# Which side chains suit the greasy helical face of an ArsR-family regulator?

The chemical problem here is a mixed surface. The target is an ArsR family transcriptional regulator from Chloroflexota, and the site is mostly helical: a broad greasy patch with acidic and basic residues scattered through it and an exposed tyrosine near one edge. A binder has to cover the grease without stranding the charges. The binder is a 72-residue helical minibinder. Both the structures and the effects on binding described here are computed, and nobody has tested them in the lab.

Target sequence: MSRKMSVIDDFAALLEATEVMQQLRKSLKEEPAHLLGDICRQYQGTGQPVPDHHLHFVGYMGEAALKALLSVGLIRRQPGGRLSLYCYEPTPEGLEQFERLNADGFYPR

Starting binder: MEELKKFLKKLKKKYPNDIEARMAAYQLETLISNPETLKALEKVFEEAEKKTGMPDDEDFFEIFFEALYKGD

A model of the two together, with the target as the first chain:
Amino acid sequence: MSRKMSVIDDFAALLEATEVMQQLRKSLKEEPAHLLGDICRQYQGTGQPVPDHHLHFVGYMGEAALKALLSVGLIRRQPGGRLSLYCYEPTPEGLEQFERLNADGFYPR
Amino acid sequence: MEELKKFLKKLKKKYPNDIEARMAAYQLETLISNPETLKALEKVFEEAEKKTGMPDDEDFFEIFFEALYKGD
């Protein structure tokens, strides 16, 4: 028990030591929620699934967040139109999560 | 790499009602497919094993995940 707490502290120190690990921690905590919000806001504004080129994410960190949202069922992927390979829309569970995060003040106004 | 992948597969199933834990498992799975991220993680695991003497088993990875996700 006490050794487990000491190991947690040692891991925390190692994670703070590198920018790559700091970005990984931030991505795990924040990036899926930001991407979900982006998809939900666009979907509510247009009434249409969001084309993949309208998504605001960068690099493999954003790709990981997108795949996580798909895998847990907060969004679904559909075939795109002429300009996009895919488009995305929230599921009912995704909209519910978006509303909870918005109520908690996660999304800026 | 193979041991971490096995842990992540178990993690996706371990807490079926914890959507945040499930998302983190899927995110990590995608992220470790990048060689630079994998190398950085392997270095962290090596240093943690040196400091703690703890073998890289399921308890080790659970502590890692707790520090990574719940840190701050």
């Amino acid at each position: 028990m006490s050794r487990k707490m000491s190991v947690i502290d040692d891991f925390a120190a190692l994670l703070e030591a590198t920018e790559v690990m700091q970005q990984l921690r931030k991505s795990l905590k924040e990036e899926p929620a930001h991407l979900l919000g982006d998809i939900c806001r666009q979907y509510q504004g247009t009434g249409q699934p969001v084309p993949d080129h309208h998504l605001h994410f960068v690099g493999y960190m954003g790709e990981a967040a997108l795949k996580a949202l798909l895998s847990v069922g907060l969004i679904r992927r559909q075939p795109g139109g002429r300009l996009s390979l895919y488009c995305y829309e929230p599921t009912p569970e995704g909209l519910e999560q978006f509303e909870r995060l918005n109520a908690d003040g996660f999304y800026p106004r | 790499m193979e041991e971490l992948k096995k842990f992540l597969k178990k993690l996706k199933k371990k807490y079926p009602n914890d959507i945040e834990a499930r998302m983190a498992a899927y995110q990590l799975e995608t992220l470790i497919s990048n060689p630079e991220t994998l190398k950085a993680l392997e270095k962290v695991f090596e240093e943690a094993e040196k400091k703690t003497g703890m073998p890289d088993d399921e308890d080790f990875f659970e502590i890692f995940f707790e520090a990574l996700y719940k840190g701050d």

In the starting model, binder helix 2 lies along the target's L28, P32, A64, A68 and V72. Helix 3 covers the target's L14 and M21, and helix 4 covers the target's I8, F11 and L15. The target's charged residues K4, D9, D10, R25 and K29 sit among them. Each variant below is compared with the parent, meaning the running best at that point.

## The C-terminal end and the outer edge of helix 2

Upon G71Y, the complex with the target is predicted to form more readily, so this variant becomes the parent. Residue 71 sits in the loop after helix 4. As glycine it offers only its backbone, which hydrogen-bonds to the target's R25 and K29. Y71 keeps the backbone bond to R25, loses the one to K29, and adds a hydrogen bond to the target's D9 plus contact with the target's A12. The likely reason is that a side chain both polar and aromatic can use an acid and a greasy neighbor together.

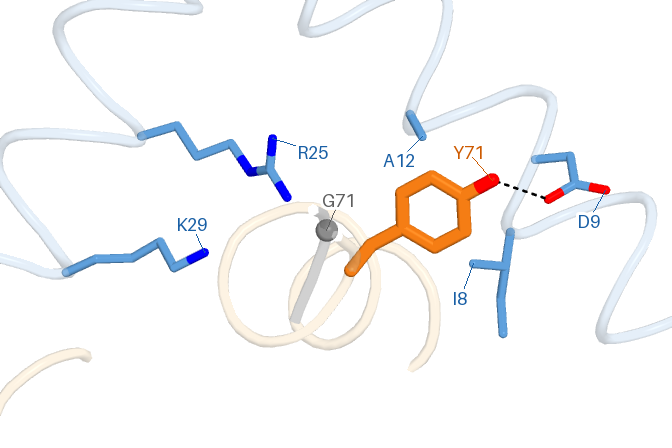
G71Y in close-up, with the old residue in gray, the new one in orange and the target's I8, D9, A12, R25 and K29 in blue. Here and below, any dashes link polar atoms that lie close in one sampled model; a bond that most other predictions lack is treated as absent in the text.

Against the target, the I19V form is predicted to perform on a par with the parent, which stays. I19 sits early in helix 2 and touches the target's V72 and L74. V19 touches the same two residues. The swap trades one branched greasy side chain for a slightly smaller one, which probably explains why so little changes.

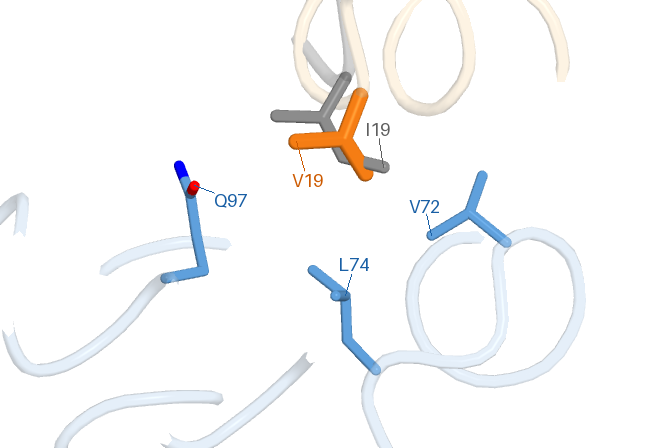
I19V in close-up, beside the target's V72, L74 and Q97.

## The inner faces of helices 2 and 4

In this binder, I19Y/Q27T/A67E/Y71F is predicted to reduce binding severely, and the parent stays. In the parent, I19 meets the target's V72 and L74, Q27 lies against the target's L28 and P32, A67 touches the target's F11, and Y71 bonds to the target's D9. With all four mutations the model no longer places the binder reliably, so there are no new contacts to interpret. A67E does put a negative charge where a small greasy residue faced F11, which may hurt, but four changes together can't be separated.

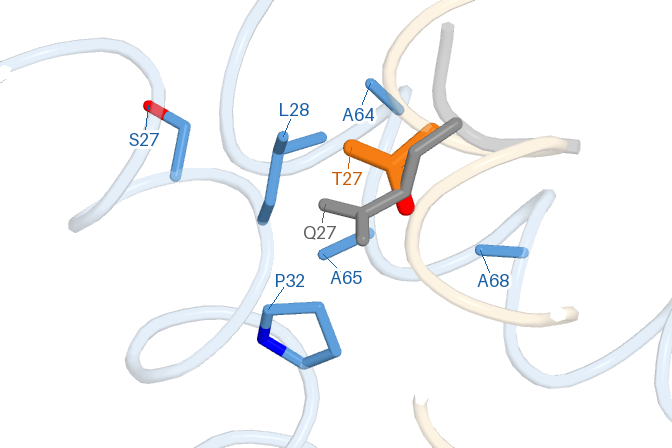
Q27T in close-up, with the target's S27, L28, P32, A64, A65 and A68.

Next is the binder carrying A67L, which is predicted to underperform the parent, so the mutation is dropped. A67 is on helix 4, against the target's F11. L67 reaches the target's A12 and L15 instead, and its backbone gains a hydrogen bond to the target's R25. Meanwhile, I63, one turn earlier, loses contact with the target's K4 and V7. Perhaps the larger side chain shifts the helix, so that what it gains locally is paid for nearby.

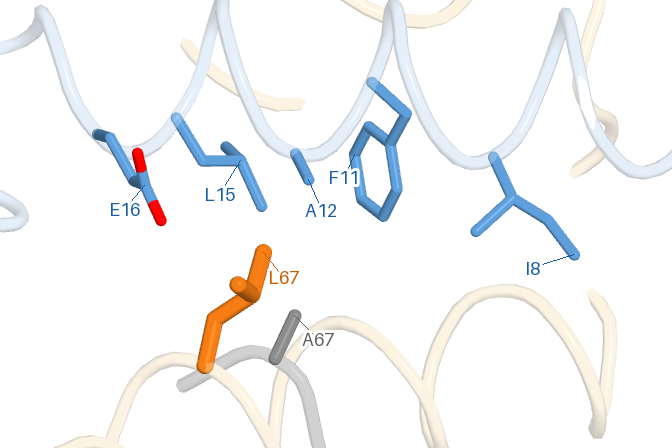
A67L in close-up, with the target's I8, F11, A12, L15 and E16.

The Q27Y variant: no gain, no loss, by prediction, and the parent stays. Q27, midway along helix 2, rests on the target's L28 and P32. Y27 keeps both, adds the target's A64, A65 and A68, and hydrogen-bonds to the target's S27. That looks like a clear improvement on paper, yet the prediction doesn't move. The contacts don't explain why, beyond M23 losing its touch on A68.

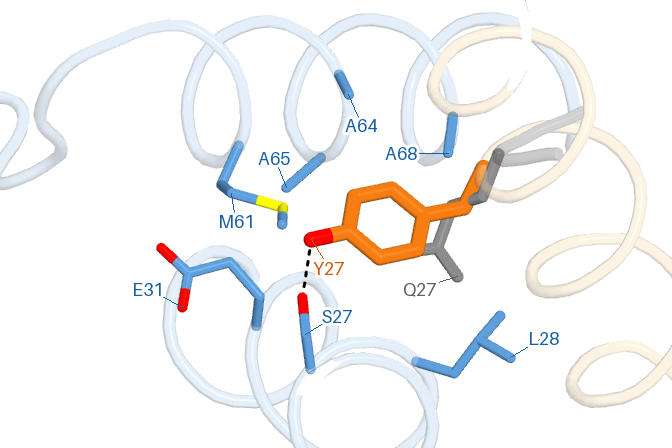
Q27Y in close-up, among the target's S27, L28, E31, M61, A64, A65 and A68.

## The helix 2–3 loop and the surroundings of the target's F11

Upon N34E/I63L, the complex is predicted to form more readily, and this double mutant becomes the parent. Residue 34, in the loop between helices 2 and 3, touches the target's Y60 both as asparagine and as glutamate. On helix 4, I63 contacts the target's K4, V7, I8 and F11, while L63 keeps all but F11. A salt bridge from E66 to the target's K4 also disappears. Nothing in these contacts accounts for the gain, and the two mutations can't be credited separately.

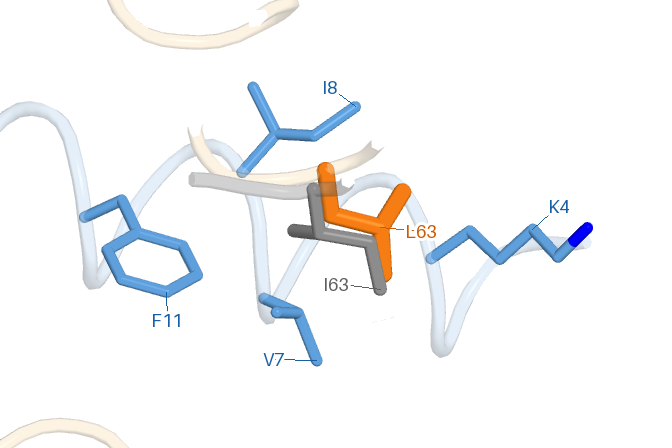
I63L in close-up, with the target's K4, V7, I8 and F11.

Against the target, the R22K/V44A form is predicted to perform worse than the parent, which stays. R22 on helix 2 lies against the target's V72, and K22 hardly reaches it. V44 on helix 3 sits against the target's F11, L14 and M21. A44 loses F11 and keeps only faint contact with the other two. Less greasy surface at position 44 is a plausible cause, though R22K may contribute.

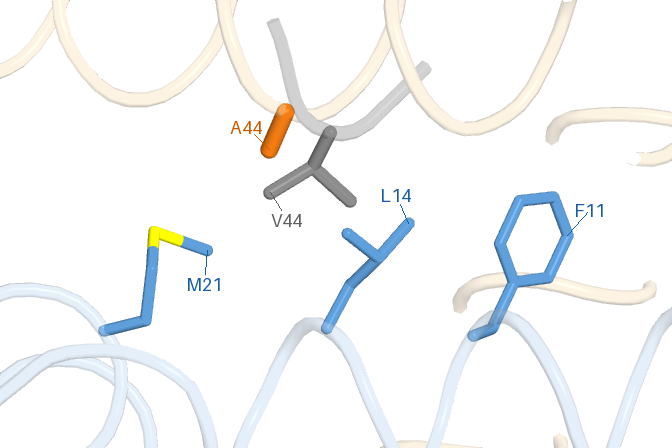
V44A in close-up, facing the target's F11, L14 and M21.

In this binder, A48M is predicted to boost binding, and it is carried forward as the new parent. A48 sits one turn after V44 on helix 3 and touches only the target's F11. M48 keeps F11 and adds the target's V7, L14 and D10. The Y71 backbone bond to the target's R25 drops out of this model. A long, greasy side chain probably covers a hydrophobic patch that alanine leaves largely open.

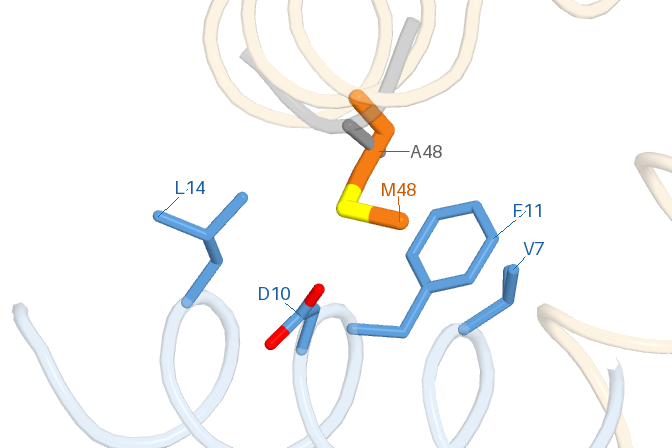
A48M in close-up, with the target's V7, D10, F11 and L14.

## From the middle of helix 2 to the target's Y60

Next is the binder carrying M23I/Q27M/T37I/Y69F, which is predicted to outperform the parent and replaces it. On helix 2, M23 spans the target's P32, A68, L69, V72 and L74, whereas I23 keeps only P32 and V72. Q27 gives up its hydrogen bonds to the target's S27, and M27 still covers the target's L28, P32, A64 and A65. On helix 3, T37 only grazes the target's V20, M21 and L24, while I37 settles against the target's Y60. On helix 4, F69 keeps the contact with the target's K29 and adds L28. The set is greasier overall, which may suit this face, but no single mutation can claim the gain.

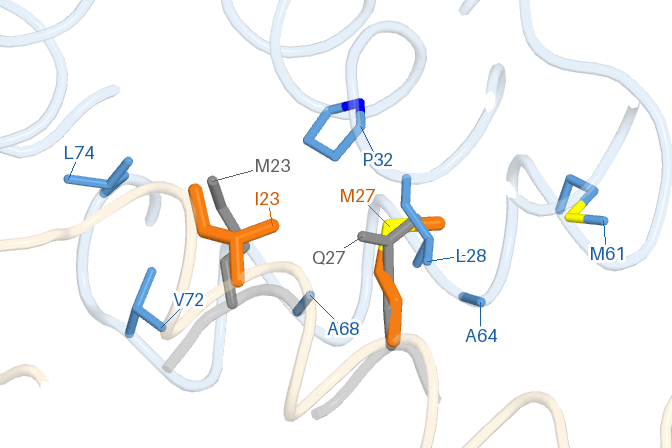
Q27M and M23I in close-up, with the target's L28, P32, M61, A64, A68, V72 and L74.

The I37W variant: a drop, predicted to bind the target worse, so the parent stays. I37, near the start of helix 3, touches the target's Y60. W37 turns to the target's V20, M21, L24 and M61 instead. Around it, E36 loses its hydrogen bond to Y60 and its contact with V20, and A40 loses M21. The bulk of tryptophan may disturb neighbors that were already well placed.

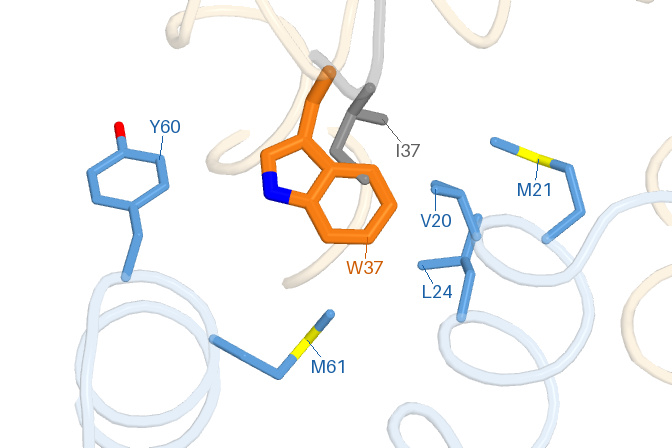
I37W in close-up, with the target's V20, M21, L24, Y60 and M61.

## Helix 4 against the target's first helix, and helices 2 and 3

Upon E66R, the complex is predicted to form as readily as before, and the parent stays. E66 on helix 4 lies against the target's I8, and R66 does the same. Neither charge is paired with a target residue in these two models, which fits the flat result.

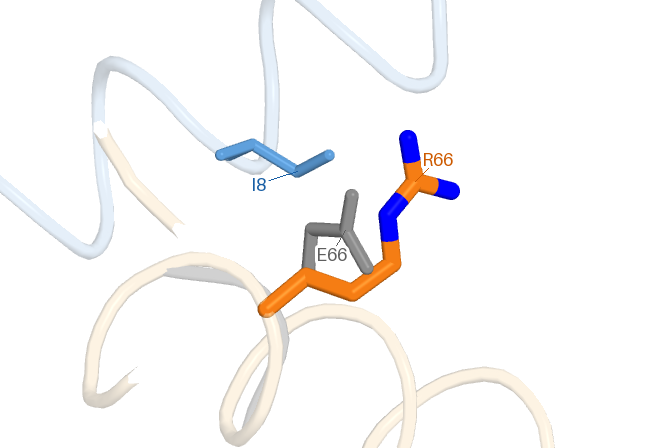
E66R in close-up, beside the target's I8.

Against the target, the E34I/A67W form is predicted to perform far worse than the parent, which stays. I34 still touches the target's Y60, as E34 does. A67 sits snugly by the target's I8, F11 and A12. W67 keeps A12, loses I8 and F11, and spreads over the target's L15, E16, M21, Q22 and R25. Elsewhere, E36 and I37 both lose Y60. Tryptophan is probably too large for this spot, though E34I comes along with it and its share is unknown.

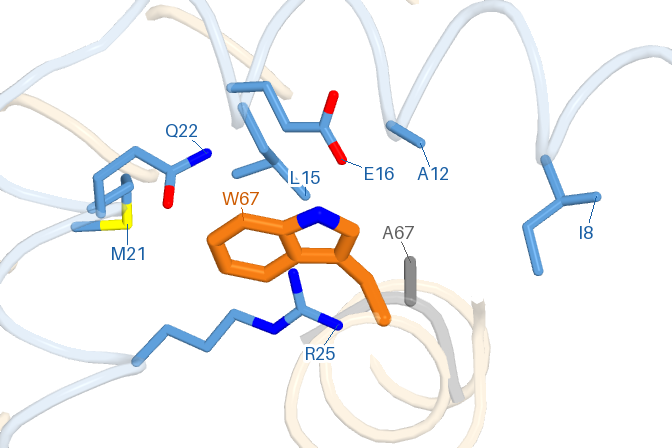
A67W in close-up, with the target's I8, A12, L15, E16, M21, Q22 and R25.

In this binder, I23M/A40F is predicted to reduce binding severely, so the parent stays. M23 regains the target's A68, L69 and L74 while keeping P32 and V72. On helix 3, A40 touches the target's V20 and M21, and F40 swaps V20 for T18. E36 also loses both V20 and its hydrogen bond to Y60. Since position 23 gains contacts, the large ring at position 40 is the likelier problem, but the pair isn't separated.

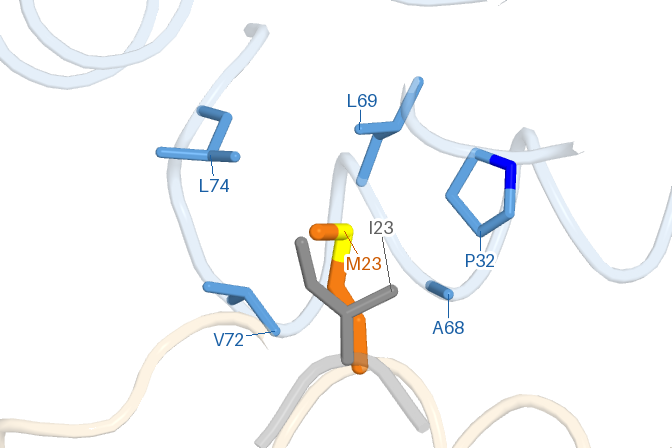
I23M in close-up, with the target's P32, A68, L69, V72 and L74.

## The mid-helix 3 rim, the loop and the ends of helix 4

Next is the binder carrying E47L, which is predicted to match the parent, and the parent stays. E47 on helix 3 lies against the target's L14, and L47 does the same. Leucine is the more natural partner for leucine, yet it earns no predicted advantage, and the contacts don't say why.

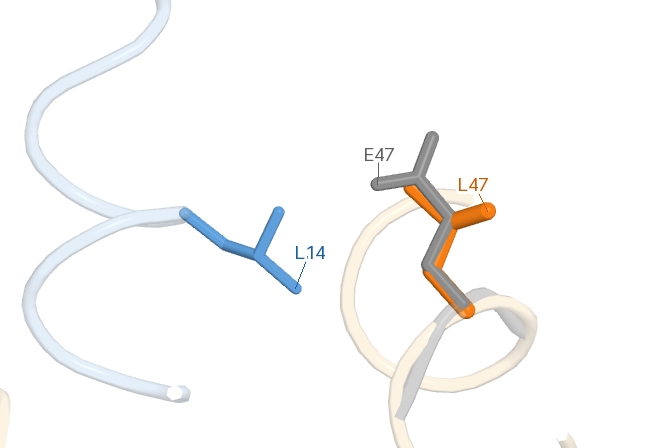
E47L in close-up, beside the target's L14.

The E34Q variant: no gain, no loss, by prediction, and the parent stays. Q34 touches the target's Y60 just as E34 does. The two side chains are nearly the same size, so the negative charge itself seems to matter little here.

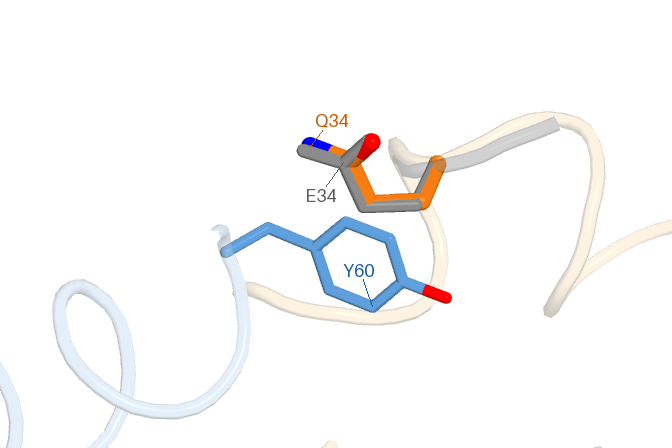
E34Q in close-up, beside the target's Y60.

Upon Y26F/Y71R, the complex is predicted to form as readily as the parent's, which stays. F26 on helix 2 keeps all of Y26's contacts, with the target's A68, S71 and V72. R71 exchanges tyrosine's hydrogen bond to the target's D9 for a salt bridge, and gives up the target's I8 and A12. Opposite charges suit each other, which may offset the lost greasy contact.

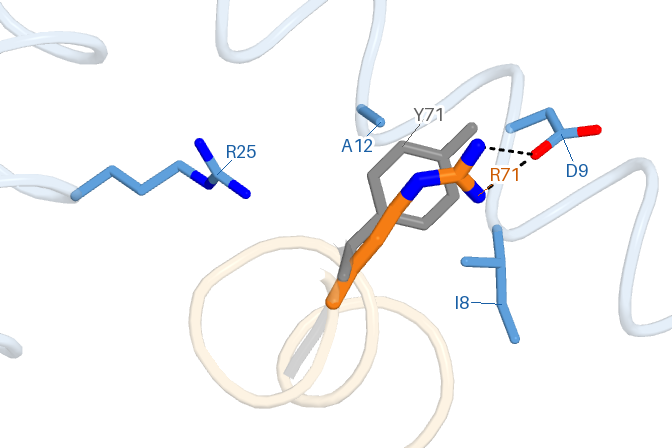
Y71R in close-up, with the target's I8, D9, A12 and R25.

Against the target, the F60I form is predicted to perform worse than the parent, which stays. F60, at the start of helix 4, touches the target's F11, and so does I60. However, M48 and T52 both lose the target's V7, and V44 loses L15. Losing the aromatic ring probably weakens the support around F11.

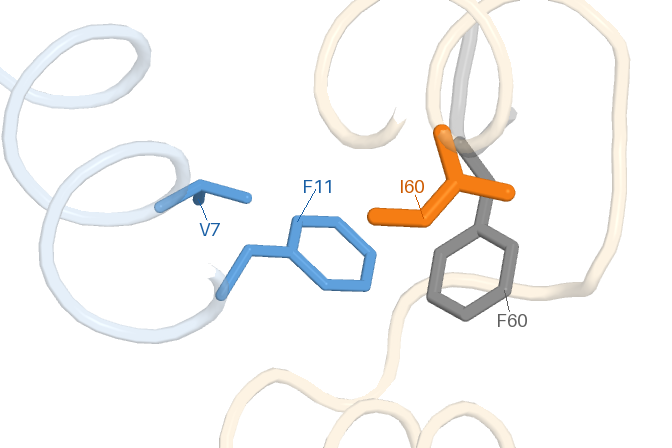
F60I in close-up, with the target's V7 and F11.

## The whole interface

The overall best is therefore the parent established by M23I/Q27M/T37I/Y69F, which also carries G71Y, N34E/I63L and A48M. It is predicted to bind far better than the starting design.

Final binder: MEELKKFLKKLKKKYPNDIEARIAAYMLETLISEPEILKALEKVFEEMEKKTGMPDDEDFFELFFEALFKYD

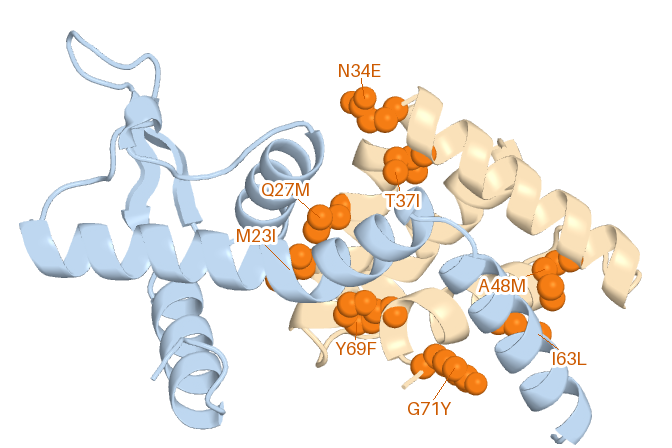
The whole final complex, with the target in pale blue, the binder in pale orange and the side chains that differ from the start as orange spheres.

## What this target wants from a binder

The predictions favor a greasy core around the target's F11. Position 48 wants a long, flexible hydrophobe, and methionine there is the clearest single gain in the core. Position 60 wants phenylalanine rather than isoleucine. Position 44 probably wants valine over alanine, though that test also changed R22.

Position 67 wants to stay small. Leucine alone lowers predicted binding, and tryptophan and glutamate both appear in variants that fare far worse. Position 37 favors isoleucine over tryptophan, and position 40 probably favors alanine over phenylalanine.

At position 71, the predictions favor a side chain that can engage the target's D9. Tyrosine clearly beats glycine, and arginine holds level when paired with Y26F. Positions 19, 34, 47 and 66 tolerate the conservative or polar swaps tried singly. Position 27 takes glutamine or tyrosine equally well, while its methionine, like I23, I37 and F69, is supported only as part of a group.

What to avoid is bulk where helices 3 and 4 sit close to the target, and judging a mutation by its own contacts alone. Several larger side chains touch more of the target and still gain nothing in the predictions, often while their neighbors lose contact.